Design review: a minibinder against a Methanofollis GCN5-related N-acetyltransferase

The target was a GCN5-related N-acetyltransferase from Methanofollis, or possibly one domain of it.

Target sequence: MATVIRPYRDDDFETVMAIERGEDGSDYQSAVFVRQAGVLFPQTFFVLEHEGTAAGFTVGGGVQGDGGRAWVLRLKVRADLRGRGFGRLLLSCLLDALHDRGVAEVLLSVSPQNLPAVRLYESSGFGVAVKEEGYFGEGEDRLLMRLPPG

The site comprised a loop, a helix and neighbouring strands, which the 71-residue binder met with two helices.

Starting binder sequence: SKEREELEQQLKSLQSYADYIEGKIKKTESLMAKAGGKKREEYREELEDAKALYARLQESIASIKEELKKV

The predicted pose of the binder on its target:
């Protein structure tokens, strides 16, 4: 019943790492990302708890040398809990935190094939800025999406 | 100009993505026509989502084309 968004804590590592990894990810690469994000982005790393357990997380990161710009680095919800609006809640929380820190423009990249995510970002004010063909190899195109200042 | 170049790049990207979504719409319509029951309803929802996204992409494309007339 209770749904809470709060800052990431070190004891969330195993649960958040599992969400980051998903079914297809690398244990090592997922662990590296989550550990580094906890150190680098403690003020813009949030966990959504649902019924006492982590259900999703998000990470934002500022552009060095440009305090007005930041990226959404991760926005993930447990596969079995998708479609309940948790991604929107996490994104809203992250955007508020970034804006409170003086960020005016927010960027992200997303697979063009991930229509639910693209729809979420568009409904939150992001627009498609660039479509990058083959960024990660054949069939691995990316959309660059941008939330403009204010 | 940089402004014109950025708008042209954005337009090209939007058109490419709209073409991709149009392809998904046609494929989903074909699959839905052959489906029944729960599977057909799943395709209907996917189709509705894709059509909504396509319409918004066309609005963005039209807007960029108007901005290019001013540059």
């Amino acid at each position: 019943m209770a749904t809470v968004i709060r800052p990431y804590r070190d004891d969330d590592f195993e649960t958040v790492m599992a969400i980051e990894r998903g079914e297809d990810g690398s244990d090592y690469q997922s662990a590296v990302f989550v550990r580094q994000a906890g150190v680098l982005f403690p003020q813009t790393f949030f966990v959504l708890e649902h019924e006492g357990t982590a259900a999703g997380f998000t990470v934002g990161g500022g552009v060095q040398g440009d305090g007005g710009r930041a990226w959404v680095l991760r926005l993930k919800v447990r596969a079995d809990l998708r479609g309940r609006g948790f991604g929107r809640l996490l994104l809203s929380c992250l955007l508020d935190a970034l804006h409170d820190r003086g960020v005016a423009e927010v960027l992200l990249s997303v697979s063009p094939q991930n229509l639910p995510a693209v729809r979420l970002y568009e409904s939150s004010g992001f627009g498609v800025a660039v479509k990058e063909e083959g960024y990660f190899g054949e069939g691995e195109d990316r959309l660059l999406m941008r939330l403009p200042p204010g | 100009s940089k402004e014109r170049e950025e708008l042209e790049q954005q337009l090209k990207s939007l058109q490419s993505y709209a073409d991709y979504i149009e392809g998904k719409i046609k494929k989903t319509e074909s699959l839905m026509a052959k489906a029944g029951g729960k599977k057909r309803e799943e395709y209907r929802e996917e189709l509705e989502d894709a059509k909504a996204l396509y319409a918004r992409l066309q609005e963005s494309i039209a807007s960029i084309k108007e901005e290019l007339k001013k540059v």

The target offered Pro112 on the loop; Leu115, Val118, Arg119 and Glu122 on the helix; and Val128 through Lys131, plus Leu143, on the strands. All residues numbered above 100 are the target's, and the rest are the binder's. Each round modified the best design so far, called the reference, and was compared with it. Structures and outcomes alike were computed, and no experiment has confirmed them.

Round 1. Ser13Ala + Leu14Asn altered binder helix 1. Ser13 had touched target Val130 and Lys131, hydrogen-bonding to the latter's backbone, while Leu14 had rested on Val128. The pair ranked better and became the reference. Ala13 kept only Val130, which Gln9 now also touched, and Asn14 formed a hydrogen bond to the Val128 backbone as Gln10 lost its own. A short amide may suit this exposed backbone, though neither substitution was tested alone.

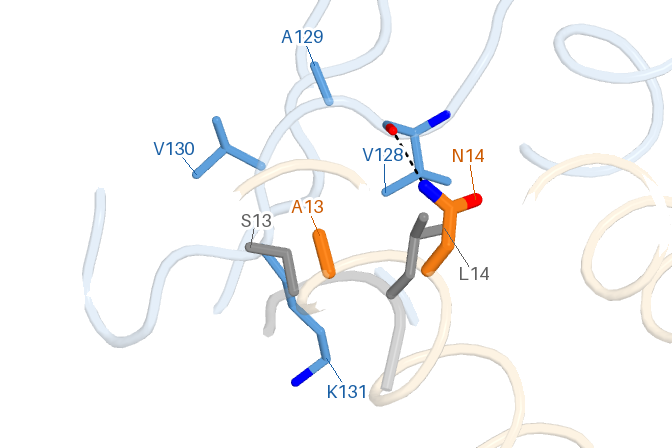
Ser13Ala + Leu14Asn beside target Val128 through Lys131, with old side chains gray, new ones orange and target residues blue. Throughout, dashed lines are the polar contacts of just the one model drawn; the text counts only contacts that most of the models share.

Round 2. Ser16Glu replaced a helix 1 serine that grazed target Lys131. The ranking hardly moved, and the reference stood. Glutamate likewise only brushed the lysine, forming no salt bridge despite their opposite charges.

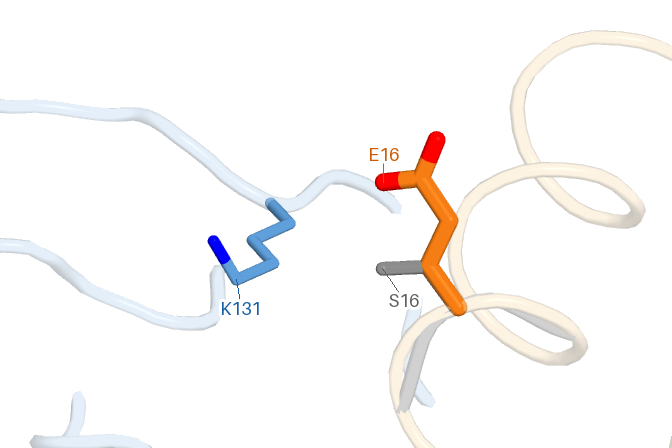
Ser16Glu beside target Lys131.

Round 3. Gln58Asn shortened a helix 2 residue that had no consistent target contact. The variant was about level by the score and was not kept. Asparagine made no lasting contact either, which probably explained the tie.

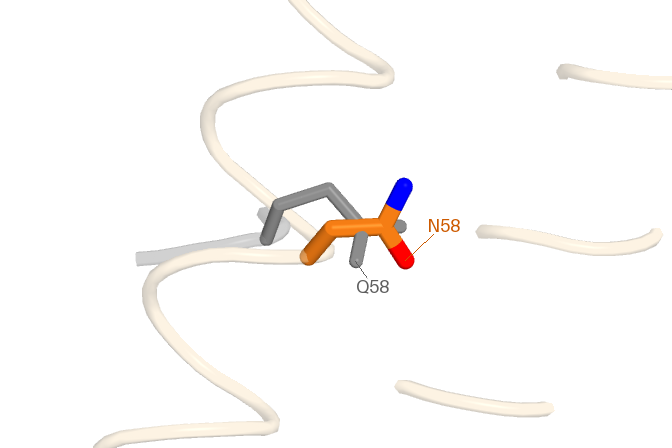
Gln58Asn, with no target residue near enough to draw.

Round 4. Ser16Ala + Tyr17Trp changed that marginal serine and a tyrosine that lay against target Pro112, Val118 and Leu143 while hydrogen-bonding to the Pro112 backbone. Predicted binding was far weaker, and the binder could not be placed reliably. Tryptophan is bulkier and lacks the hydroxyl, a plausible cause that the pairing left unproven.

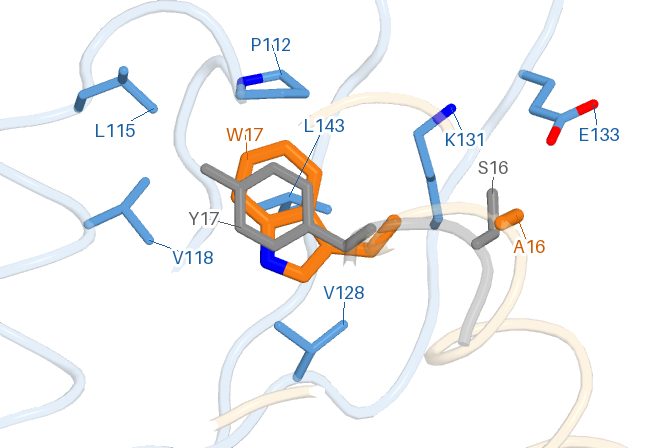
Ser16Ala + Tyr17Trp near target Pro112, Val118, Lys131 and Leu143.

Round 5. Ala13Ile + Asp49Glu enlarged the alanine on target Val130 and the helix 2 aspartate that leaned on Arg119 in a salt bridge. This ranked far worse, with no dependable model of the complex. Isoleucine may have crowded the strand, or the longer acid may have fitted Arg119 poorly.

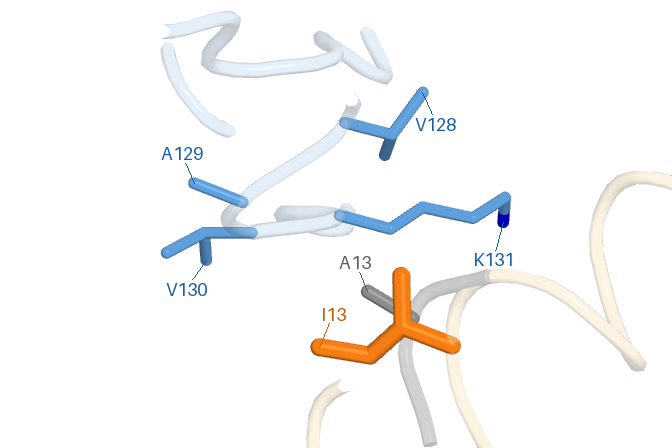
Ala13Ile beside target Val128 through Lys131.

Round 6. Ile21Ala + Arg56Gln replaced a helix 1 contact with target Leu115 and a helix 2 salt bridge to Glu122. The result was far inferior by the score, and its position on the target was uncertain. Lost hydrophobic coverage, lost charge or both could have been responsible.

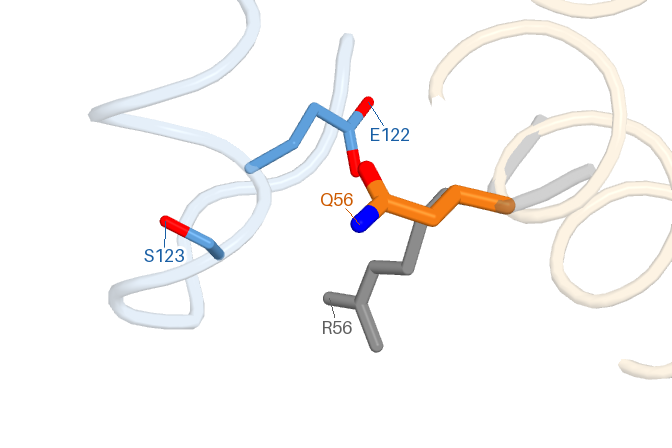
Arg56Gln, laid onto the earlier design's pose, beside target Glu122 and Ser123.

Round 7. Gln10Ser + Tyr17His changed a glutamine that skimmed target Val128 and Ala129, along with the tyrosine at Pro112, Val118 and Leu143. The variant was predicted to bind far more weakly, and no trustworthy arrangement emerged. Histidine, smaller and more polar, may have filled the tyrosine's hydrophobic patch poorly, although Gln10Ser could have contributed.

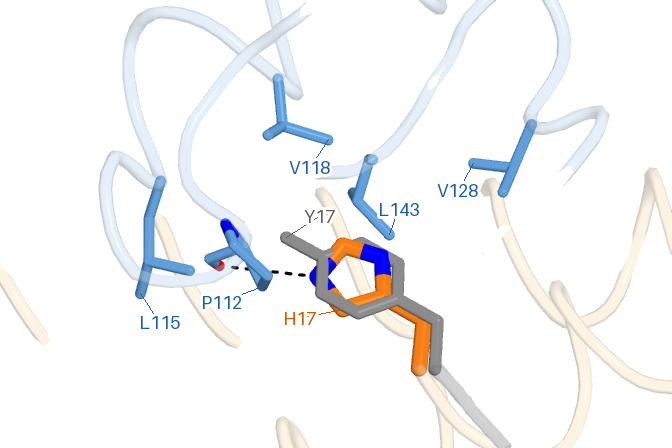
Tyr17His near target Pro112, Val118 and Leu143.

Round 8. Ala13Gln + Ser16Trp put larger side chains where alanine met target Val130 and serine grazed Lys131. It ranked far below the reference, with contacts too uncertain to read. The added bulk plausibly held helix 1 off the strand.

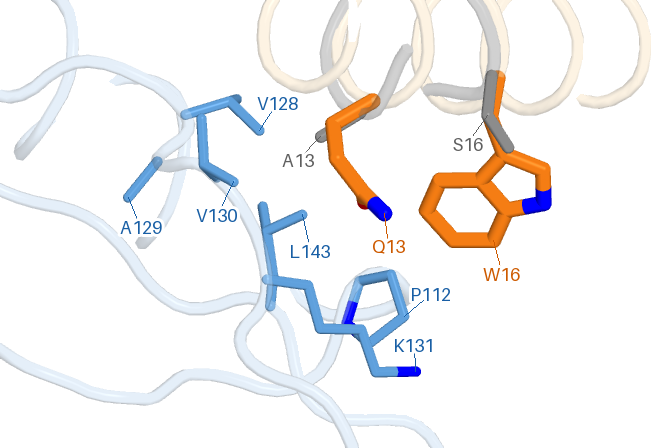
Ala13Gln + Ser16Trp near target Pro112, Val130 and Lys131.

Round 9. Ala13Val changed only the residue facing target Val130. It ranked worse. Valine still touched Val130, but Gln9 no longer did; elsewhere, Arg56 reached target Ser123 and Ser60 hydrogen-bonded to Glu122. These gains did not compensate, suggesting that even a small branched side chain shifted the binder from its preferred fit.

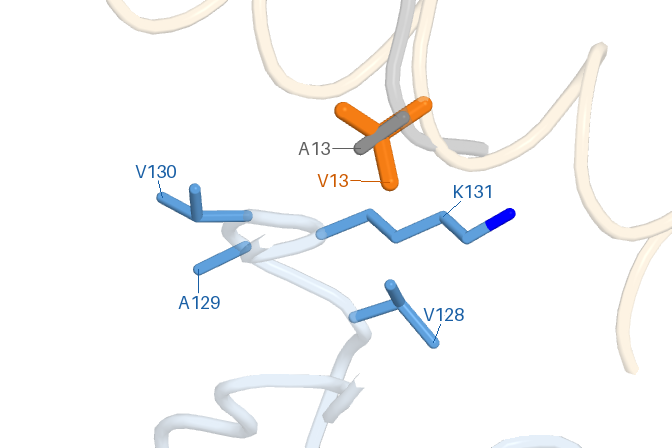
Ala13Val beside target Val128 through Lys131.

Round 10. Arg56Lys exchanged the arginine salt-bridged to target Glu122 for another positive residue. Superior by the score, it became the reference. Lysine scarcely reached Glu122, and Asp49 stopped packing against Arg119 while keeping its salt bridge. The contacts did not explain the gain, but the bridge to Glu122 was evidently dispensable.

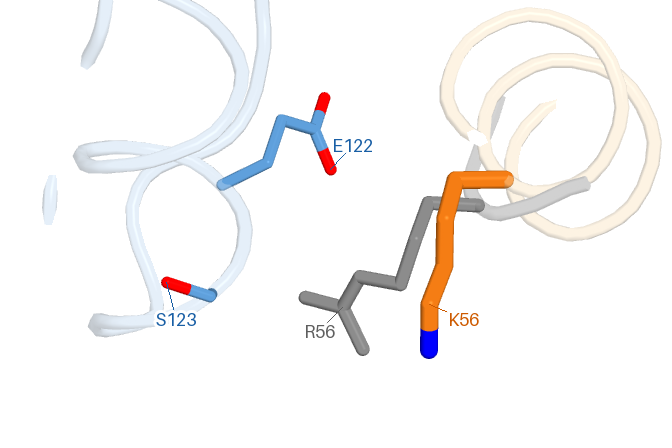
Arg56Lys beside target Glu122 and Ser123.

Round 11. Gln10Met + Ala13Leu replaced the glutamine skimming target Val128 and Ala129 and the alanine on Val130. Far weaker binding was predicted, without a reliable placement. Crowding at position 13 seemed the likeliest cause, given the result with valine alone.

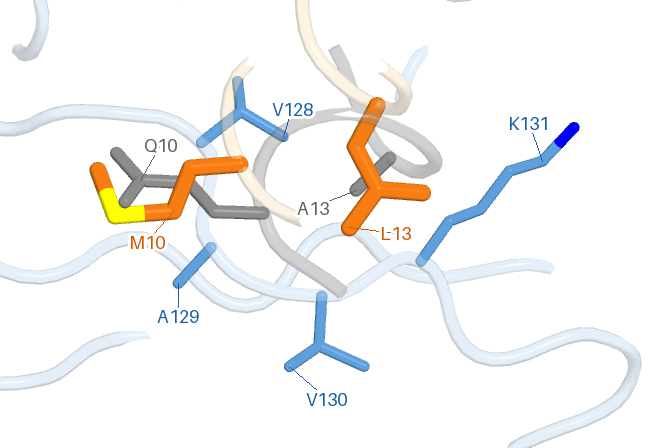
Gln10Met + Ala13Leu beside target Val128 through Lys131.

Round 12. Tyr17Phe + Asp49Ala altered the residues that hydrogen-bonded to target Pro112 and salt-bridged to Arg119. The pair ranked worse. Phe17 retained Pro112, Val118 and Leu143 and traded Lys131 for Val128, while Ala49 touched Arg119. Ala13 gained Lys131, and Lys24 lost Leu115. Both polar links were gone, and packing apparently could not replace them, though their separate costs remained unknown.

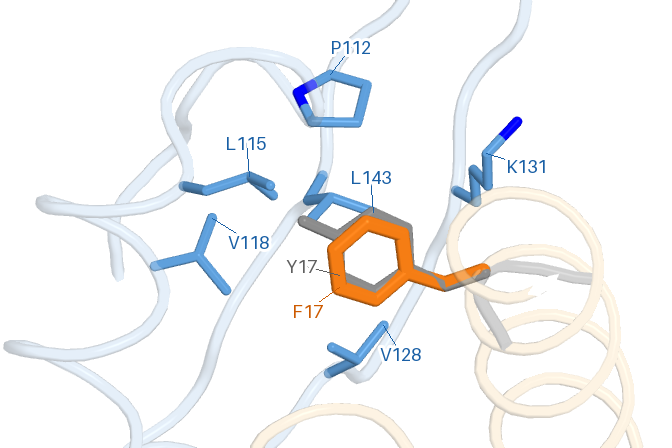
Tyr17Phe near target Pro112, Val118, Val128 and Leu143.

Round 13. Gln10Ala + Ala52Phe changed two residues in faint contact, the first with target Val128 and Ala129, the second, on helix 2, with Arg119. The design ranked far better and was carried forward as the reference. Ala10 remained peripheral, whereas Phe52 lay against Arg119. Asp49 also resumed packing there, Ala13 gained Lys131, and Tyr20 lost Pro112. Aromatic rings pair well with arginine's flat, charged end, so Phe52 was the likelier contributor, though it was not isolated.

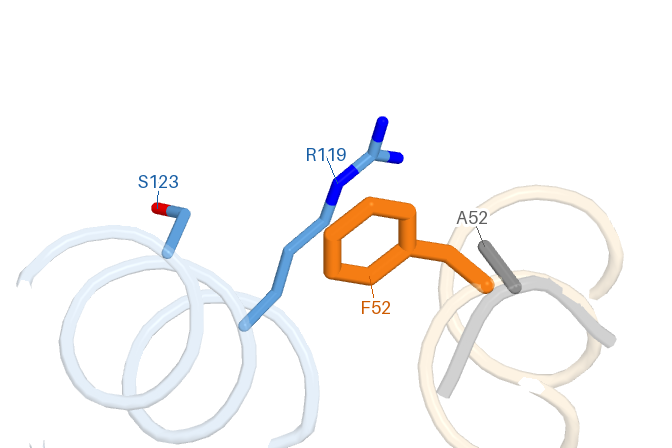
Ala52Phe beside target Arg119 and Ser123.

Round 14. Glu22Lys + Met32Tyr changed two helix 1 residues without stable target contacts. Predicted binding was essentially unchanged, and the reference stayed. Neither new side chain engaged the target, presumably because both sat outside the interface.

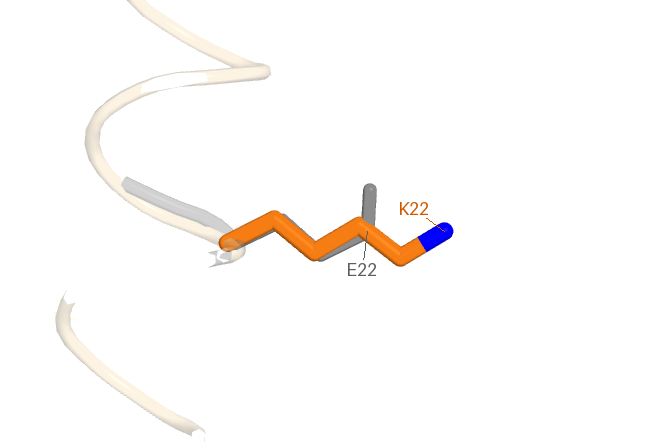
Glu22Lys, with no target residue near enough to draw.

Round 15. Ser16Glu + Lys24Phe replaced the serine grazing target Lys131 and the lysine resting on Leu115. The variant ranked about the same and was set aside. Glu16 stayed marginal, Phe24 kept Leu115, and Tyr17 lost Lys131. Lysine's hydrocarbon stem may already have covered the leucine adequately.

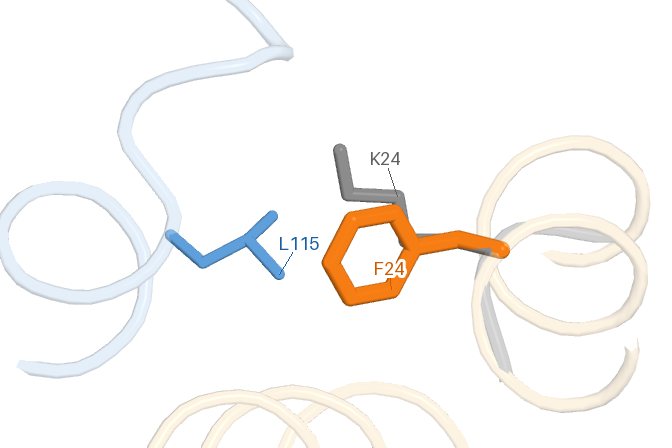
Lys24Phe beside target Leu115.

Round 16. Tyr17Asn + Leu57Lys changed the tyrosine contacting target Pro112, Val118, Lys131 and Leu143, and a helix 2 leucine that brushed Glu122 and Val128. By the score it was far inferior, and the complex could not be modelled with confidence. Removing the ring, placing a charge near Val128, or both may have disrupted the hydrophobic packing.

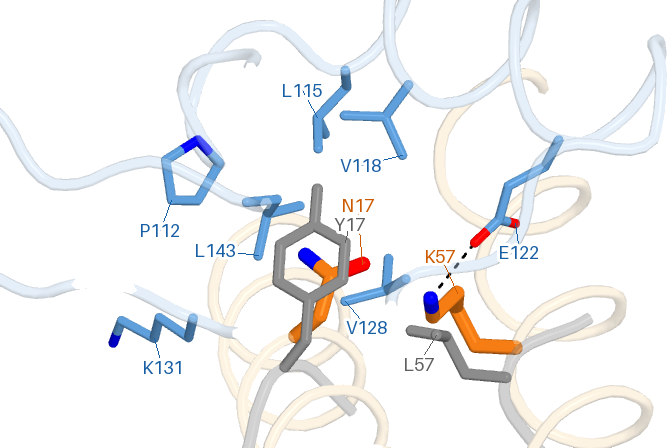
Tyr17Asn + Leu57Lys near target Pro112, Val118, Glu122 and Val128.

Round 17. Ser16Glu + Phe52Val changed the serine near target Lys131 and the ring against Arg119. This was predicted to bind far more weakly. Val52 still touched Arg119, Glu16 remained marginal, and Tyr17 lost Lys131. Because Ser16Glu had made little difference in rounds 2 and 15, the loss probably came from trading a broad aromatic face for valine, which is smaller and also less suited to helices.

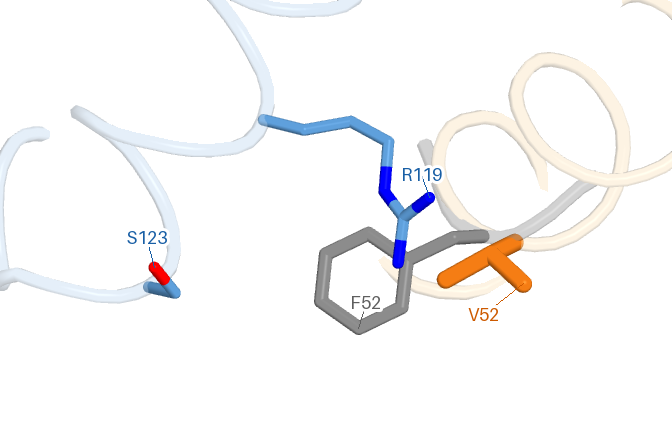
Phe52Val beside target Arg119 and Ser123.

The best design was the reference from round 13, which carried Gln10Ala + Ser13Ala + Leu14Asn + Ala52Phe + Arg56Lys. It ranked far better than the start, and its interface was predicted with confidence.

Final binder sequence: SKEREELEQALKANQSYADYIEGKIKKTESLMAKAGGKKREEYREELEDAKFLYAKLQESIASIKEELKKV

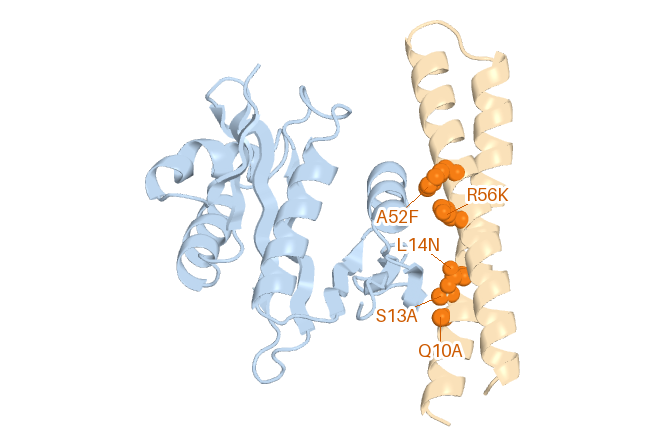
The final complex, with the target pale blue, the binder pale orange and side chains that differ from the start as orange spheres.

Along the target's strand, the predictions favored a close approach by helix 1: a small Ala13 against Val130 and Lys131, Gln9 on Val130, and the Asn14 amide bonded to the Val128 backbone. At position 17 they favored tyrosine, which combined ring packing with a hydrogen bond to target Pro112. Every variant replacing it ranked lower, although each carried a second substitution.

On the target's helix, the predictions favored an aromatic Phe52 and an acidic Asp49 around Arg119. Binder Ile21, Lys24 and Leu53 supplied hydrocarbon against Leu115, with Leu53 also reaching Val118, Arg119 and Glu122. Lysine was preferred to arginine at position 56, while Ser16Glu and the substitutions tried at 22, 24, 32 and 58 offered no clear gain. The main things to avoid, by these predictions, were branched or bulky side chains at 13, replacing Tyr17, and giving up the ring at 52.